The target is an acyl carrier protein from Fluviispira, possibly just one domain of it. Its binding site spans neighbouring helices and a polar loop, and the binder is an antibody Fv. All structures and binding effects here are computed estimates that only experiments could confirm.

Target sequence: MENNYLINTVLNIFEKDITTEIYEEEIEWDSLNTISIMVLLSENFCINEKPENLEMLKKFKDLFEYFNTIAIKSINKL

Starting Fv: VH: EVKLVESGGDLVKPGGSLKLSCAASGFTRRNLAMSWVRQTPDKRLEWVATISNGGLSTYYPDSVKGRFTISRDNAKNTLYLQIDSLKSEDTAIYFCARHSAGMGMAYWGQGTSVTVSS VL: DIVMTQSPATLSVTPGDRVSLSCRASQTVIRSLHWYQQKSHESPRLLIKFASTLVSGIPSRFSGSGSGSDFTLSINSVEPEDVGVYYCQNDFNLPLTFGGGTKLEIK

Co-folded model of the target and the binder:
């Protein structure tokens, strides 16, 4: 639902769609998708993440959990 | 040149059906999420559907859920909206829009007009 | 649903005026707020994304500010070509929702 919308927004940066296989797929980080995720985090959530920290997320399930945790914290603020 | 062109709008009676199409051209990126947004006669904008880049996820507001079906044919660069069980409140100009990568509806077509009248 | 409330409904200005358009969300959208411009007989055009990021090709006289639930679109020196309706849009939660618009017109 709302989590799926956020997940699909994130996957759109990688030009991928949500499938059952996506959770175990390894992320191929490059300059464009790393910067796009950093911009999304900075502009939407006011989080200035370092590229090194993002590149430690190896599978899409790790990236989704990262974003879900941020979304939950952002909703619970104020 | 990036271009989106809607078609299929018509005058229909309540309870009727229509299928809208949106032809996309000039995009260098393969496929991104796409949406339908309608503009009612009072100039209000209402989001009515979104489809993910591969077509595996679809989203609708409660006002159209069960009546509207968004789909896409990526081989033809075409977006569709099937509109069933039409009501007078569905009267609007229907725009297709293409999202930027992860951000906002960056490209819009010119719209196609749907009128539901007895 | 997140209700987006825009004010004023209509704003009549003289070229060169500095103007501000208000958008208020019924609950926080953090910074997932976009601004669109629609000129007469045209489709909407994305101006500003994520509250304050100016889209490439949009004149620098446009700017956006705010976060949470209160947002402002500013035009620091209105030009005649800026006539149209301005919409804010929630992109934080489904359903995606638009404000009712602010019509900008020249006196």

Numbering runs sequentially along each chain. Binder residues are marked VH or VL, and unmarked residues belong to the target. Each mutant is compared with the parent sequence, the best design up to that point.

What does VL L96R do? In CDR-L3, VL Leu96 packs against Tyr5.

Result: Predicted affinity decreases sharply, and no reliable pose emerges. A long, charged side chain probably suits this aromatic contact less well than leucine.

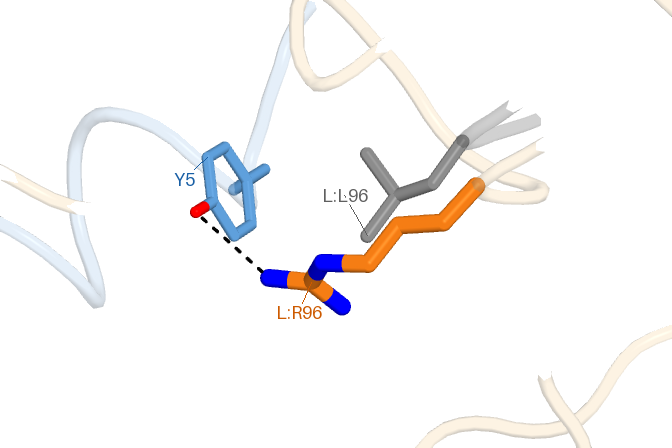
VL L96R beside Tyr5, with the old side chain gray, the new one orange and target residues blue. The close-ups each come from a single predicted structure, whose polar contacts are dashed; only those that persist from model to model count as bonds in the text.

How does VH N53K fare? VH Asn53, in CDR-H2, hydrogen-bonds to the backbone of Lys16.

Result: The mutant is far inferior by the score, and its placement is uncertain. Lysine may be too long to fit against this loop, and it brings positive charge near Lys16.

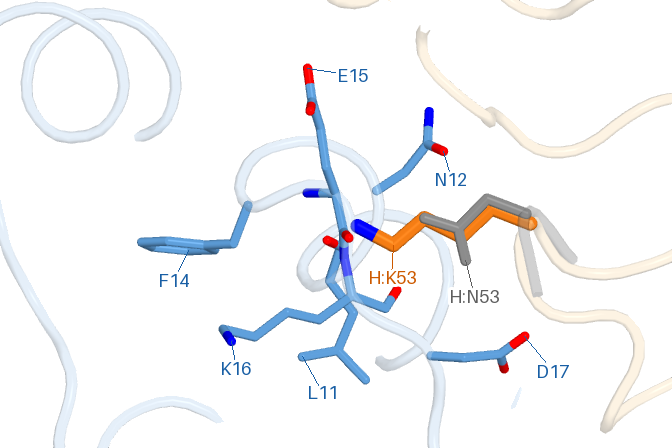
VH N53K near Glu15, Lys16 and Asp17, overlaid on the parent's pose.

What follows from VH N53T + VL T53H + VL F92Y + VL L96G? VH Asn53 bonds to the Lys16 backbone and VL Thr53 to Glu43, while VL Phe92 rests on Ile75 and VL Leu96 on Tyr5.

Result: Predicted affinity decreases steeply, with no dependable pose. Glycine removes a side chain from against Tyr5, a plausible cost, but the changes cannot be judged separately.

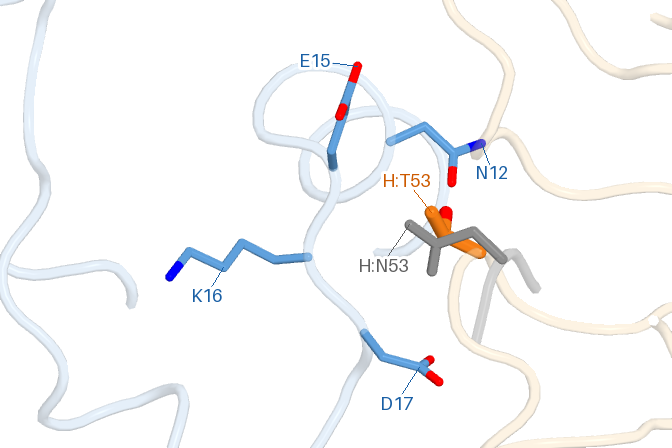
VH N53T with Asn12, Glu15, Lys16 and Asp17.

What is the effect of VL D91N? VL Asp91, in CDR-L3, hydrogen-bonds to Tyr5.

Result: By the score, this mutant is much inferior, and its binding mode is unresolved. The neutral amide may be a weaker partner for the tyrosine in these surroundings.

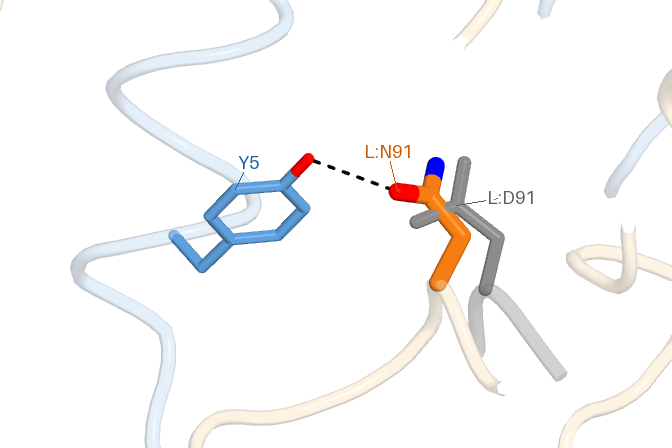
VL D91N next to Tyr5.

What happens with VL I30T? In CDR-L1, VL Ile30 lies against Phe45 and Ser74.

Result: Predicted affinity decreases, and the pose is uncertain. Threonine keeps the branching but is smaller and more polar, so it likely covers Phe45 less well.

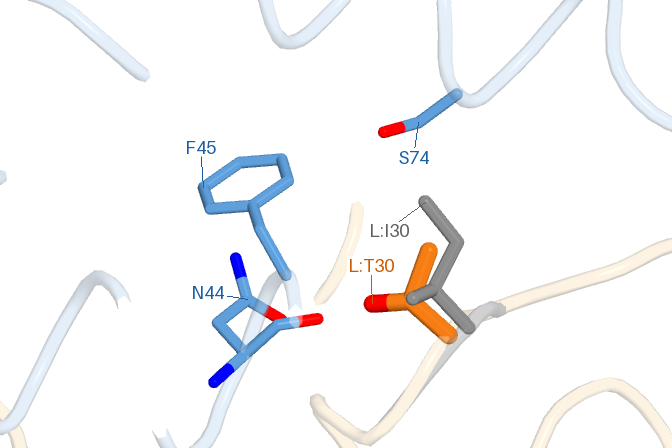
VL I30T near Asn44, Phe45 and Ser74, overlaid on the parent's pose.

How does VH N31H + VH N53P + VH G54K + VL D91N compare? VH Asn31 has no steady contact. VH Asn53 bonds to the Lys16 backbone, the VH Gly54 backbone to Asp17, and VL Asp91 to Tyr5.

Result: The mutant is superior by the score and becomes the parent sequence. VH Pro53 packs on Glu15 and Lys16, and VH Lys54 keeps the backbone bond while packing on Asp17. VH His31 only grazes Glu15, as VL Asn91 does Tyr5.

Elsewhere, VH Ser52 packs on Asp17, VL Ile30 reaches Ile75, and VL Phe92 forms a backbone-to-backbone bond with Tyr5. VH Ser57 loses its bond to Asn8, and VH Tyr59 its packing on Tyr5. A closer fit to the acidic loop may explain the gain, though no single change can be credited. VL D91N, harmful alone, is tolerated in this company.

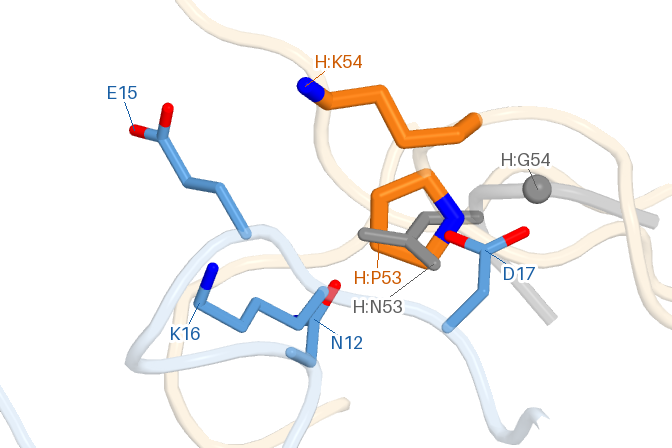
VH N53P + VH G54K with Asn12, Glu15, Lys16 and Asp17.

What does VH L32T bring? VH Leu32, in CDR-H1, packs on Asn12.

Result: There is a large decrease in predicted affinity. VH Thr32 hardly reaches Asn12, suggesting that leucine's length and shape matter here.

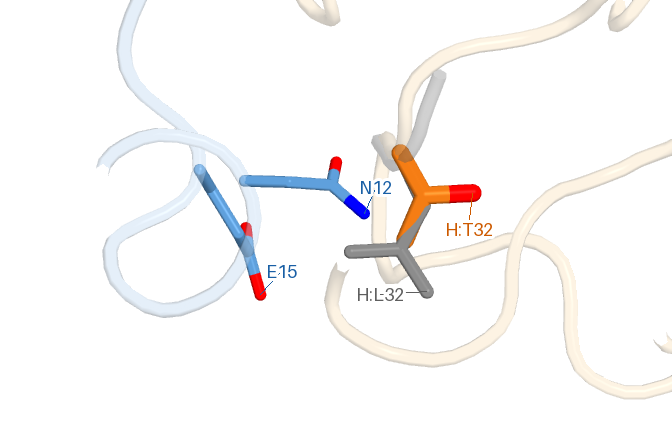
VH L32T near Asn12 and Glu15.

What comes of VH L32R + VL R31L + VL S32V + VL L94K? VH Leu32 contacts Asn12, and VL Leu94 contacts Tyr5. VL Arg31 bonds to the Glu43 backbone and packs on Asn44 and Cys46, while the VL Ser32 backbone bonds to Asn44.

Result: This combination is far inferior by the score and has no trustworthy pose. Putting charges at packing positions and nonpolar groups at polar ones could both contribute.

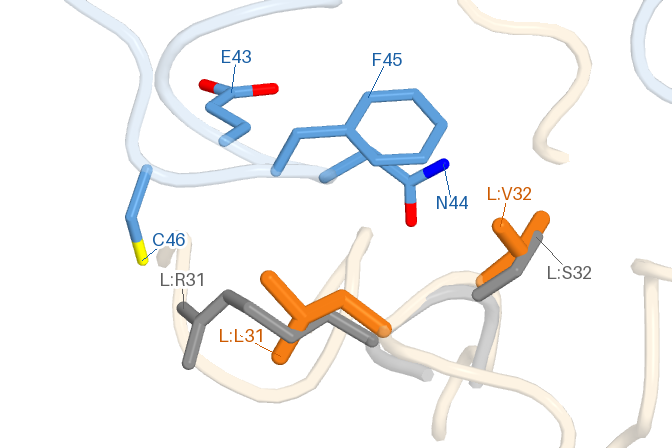
VL R31L + VL S32V beside Glu43, Asn44, Phe45 and Cys46, overlaid on the parent's pose.

How does VH L56F + VL I30G + VL F50I + VL L94S perform? VH Leu56 packs on Asp17 and bonds to it through its backbone. VL Ile30 covers Phe45, Ser74 and Ile75, VL Phe50 covers Leu40, Glu43 and Asn44, and VL Leu94 meets Tyr5.

Result: Predicted affinity decreases greatly, leaving no convincing pose. The VL changes all shrink packing side chains, a likely cost, although none is isolated.

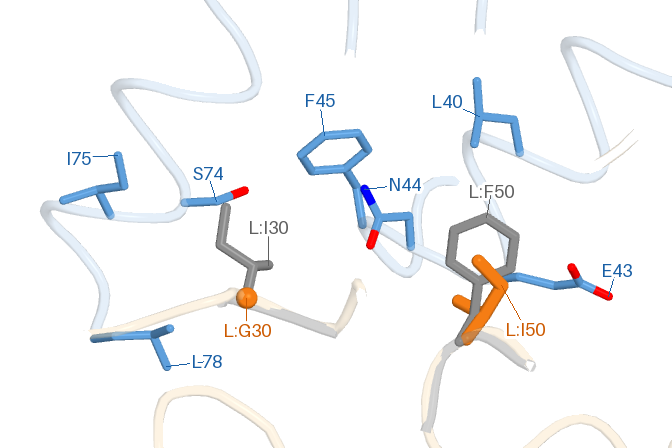
VL I30G + VL F50I near Leu40, Glu43, Asn44, Phe45 and Ile75, overlaid on the parent's pose.

What does VL F50Q do? The ring of VL Phe50, in CDR-L2, lies across Leu40, Glu43 and Asn44.

Result: The score rates this mutant as much inferior, and its pose is doubtful. Flexible, polar glutamine probably cannot replace a broad, flat surface against the helix.

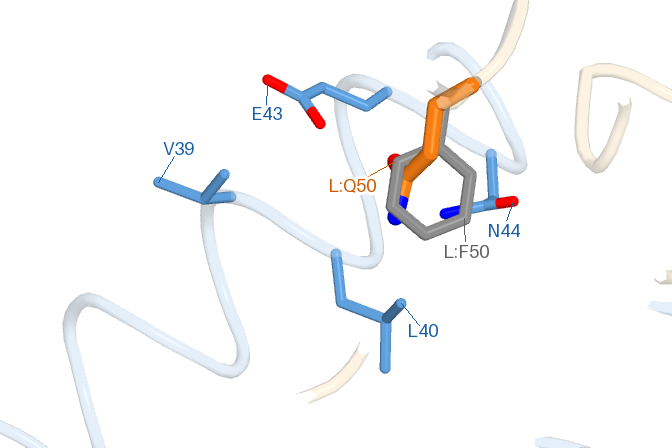
VL F50Q with Val39, Leu40, Glu43 and Asn44.

What is the effect of VH G102L? In CDR-H3, VH Gly102 just brushes Thr9.

Result: Predicted affinity increases greatly, and the change is carried forward. VH Leu102 packs on Ile13, Val39 and Leu40, apparently filling a hydrophobic patch that glycine leaves uncovered. VH Arg30 also gains a bond to the Ile13 backbone, and the VH His31 backbone one to Glu15. The backbone bond between VL Phe92 and Tyr5 disappears.

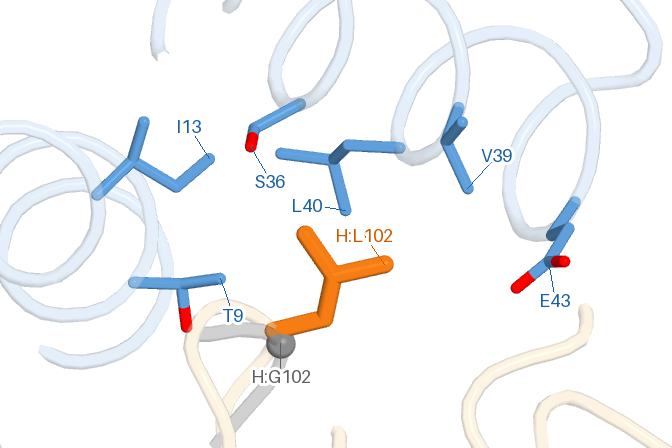
VH G102L among Thr9, Ile13, Val39 and Leu40.

How does VH A33T fare? VH Ala33, in CDR-H1, hydrogen-bonds to Asn12 through its backbone.

Result: Superior by the score, this mutant becomes the parent sequence. VH Thr33 retains the backbone bond and adds a side-chain bond to Asn12. Its hydroxyl likely accounts for the gain by pairing with the asparagine.

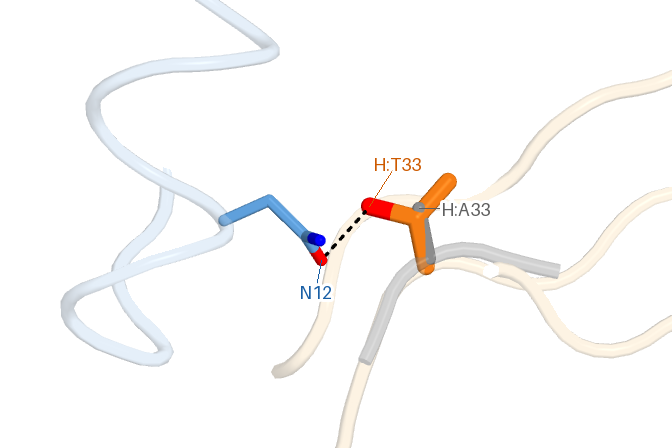
VH A33T beside Asn12.

What happens with VH L32N? VH Leu32 still rests against Asn12.

Result: Predicted affinity decreases sharply. Yet VH Asn32 packs on Asn12 and bonds to both its backbone and its side chain, so the contacts do not explain the loss. Together with the threonine mutant, this suggests that leucine's nonpolar bulk matters, perhaps for shaping the binder's own loop.

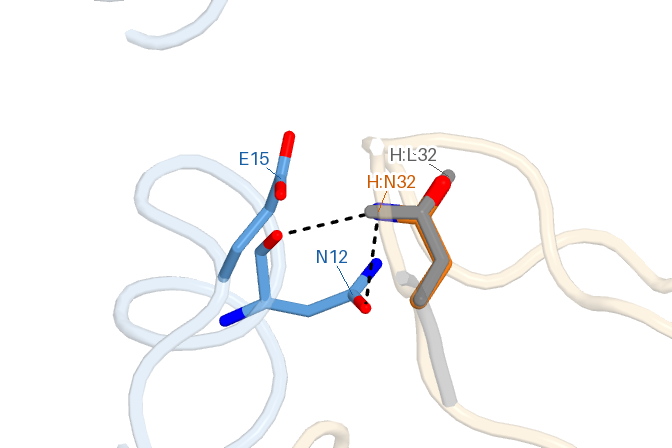
VH L32N near Asn12 and Glu15.

What follows from VL R31D? In CDR-L1, VL Arg31 bonds to the Glu43 backbone and lies along Asn44 and Cys46.

Result: The mutant is far inferior by the score, with no settled pose. Aspartate is short, cannot donate the same hydrogen bond and may be repelled by Glu43.

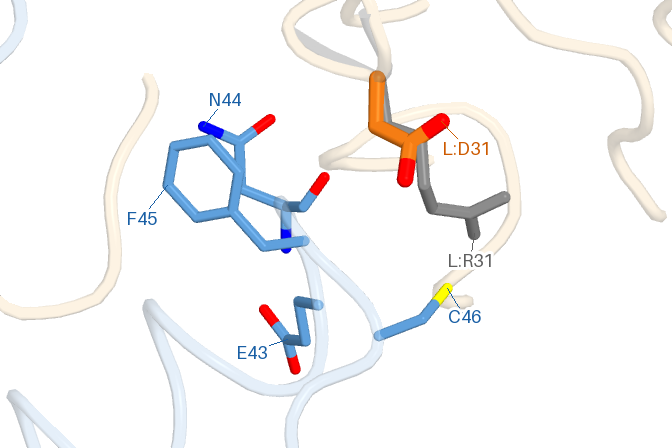
VL R31D beside Glu43, Asn44, Phe45 and Cys46, overlaid on the parent's pose.

How does VH R30Y + VL I30N + VL F50R + VL T53N compare? VH Arg30 bonds to the Ile13 backbone and forms a salt bridge with Glu15. VL Ile30 packs on Phe45, Ser74 and Ile75, VL Phe50 on Leu40, Glu43 and Asn44, and VL Thr53 on Glu43.

Result: A large decrease in predicted affinity comes with an unreliable pose. Removing the salt bridge and making hydrophobic positions polar may both hurt, but their shares are unknown.

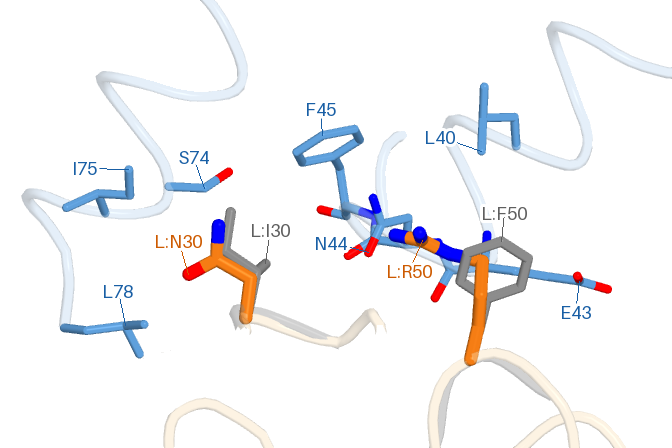
VL F50R + VL I30N near Leu40, Glu43, Asn44, Phe45 and Ile75, overlaid on the parent's pose.

The best design overall carries VH N31H + VH A33T + VH N53P + VH G54K + VH G102L + VL D91N. It is far superior to the start by the score, and its interface is predicted with confidence.

Final Fv: VH: EVKLVESGGDLVKPGGSLKLSCAASGFTRRHLTMSWVRQTPDKRLEWVATISPKGLSTYYPDSVKGRFTISRDNAKNTLYLQIDSLKSEDTAIYFCARHSALMGMAYWGQGTSVTVSS VL: DIVMTQSPATLSVTPGDRVSLSCRASQTVIRSLHWYQQKSHESPRLLIKFASTLVSGIPSRFSGSGSGSDFTLSINSVEPEDVGVYYCQNNFNLPLTFGGGTKLEIK

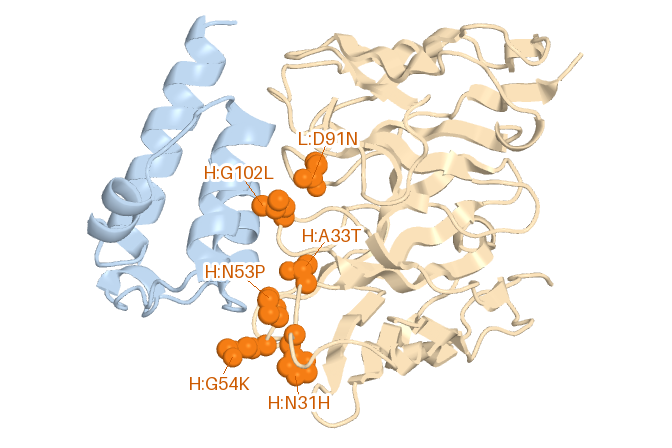
The final complex, with the target pale blue, the binder pale orange and side chains that differ from the start as orange spheres.

For this target, the predictions favor hydrophobic cover on the helices: VH Leu102 on Ile13, Val39 and Leu40, the ring of VL Phe50 across Leu40, Glu43 and Asn44, and VL Ile30 on Phe45 and Ile75. Tyr5 is covered by VL Leu94 and VL Leu96, along with VH Met103. At Asn12, they favor nonpolar VH Leu32 beside the small hydroxyl side chain of VH Thr33.

Around the acidic residues, the favored design keeps long, positive donors, with VH Arg30 at Glu15 and VL Arg31 at the Glu43 backbone. VH Pro53 fits against the target's loop, while the backbone from VH Lys54 to VH Leu56 holds Asp17.

The predictions argue against shrinking the packing residues or making them polar or charged, and against aspartate at VL position 31. They also disfavor VH N53K or VL D91N as lone changes to the starting design, and trading VH Leu32 for extra hydrogen bonds.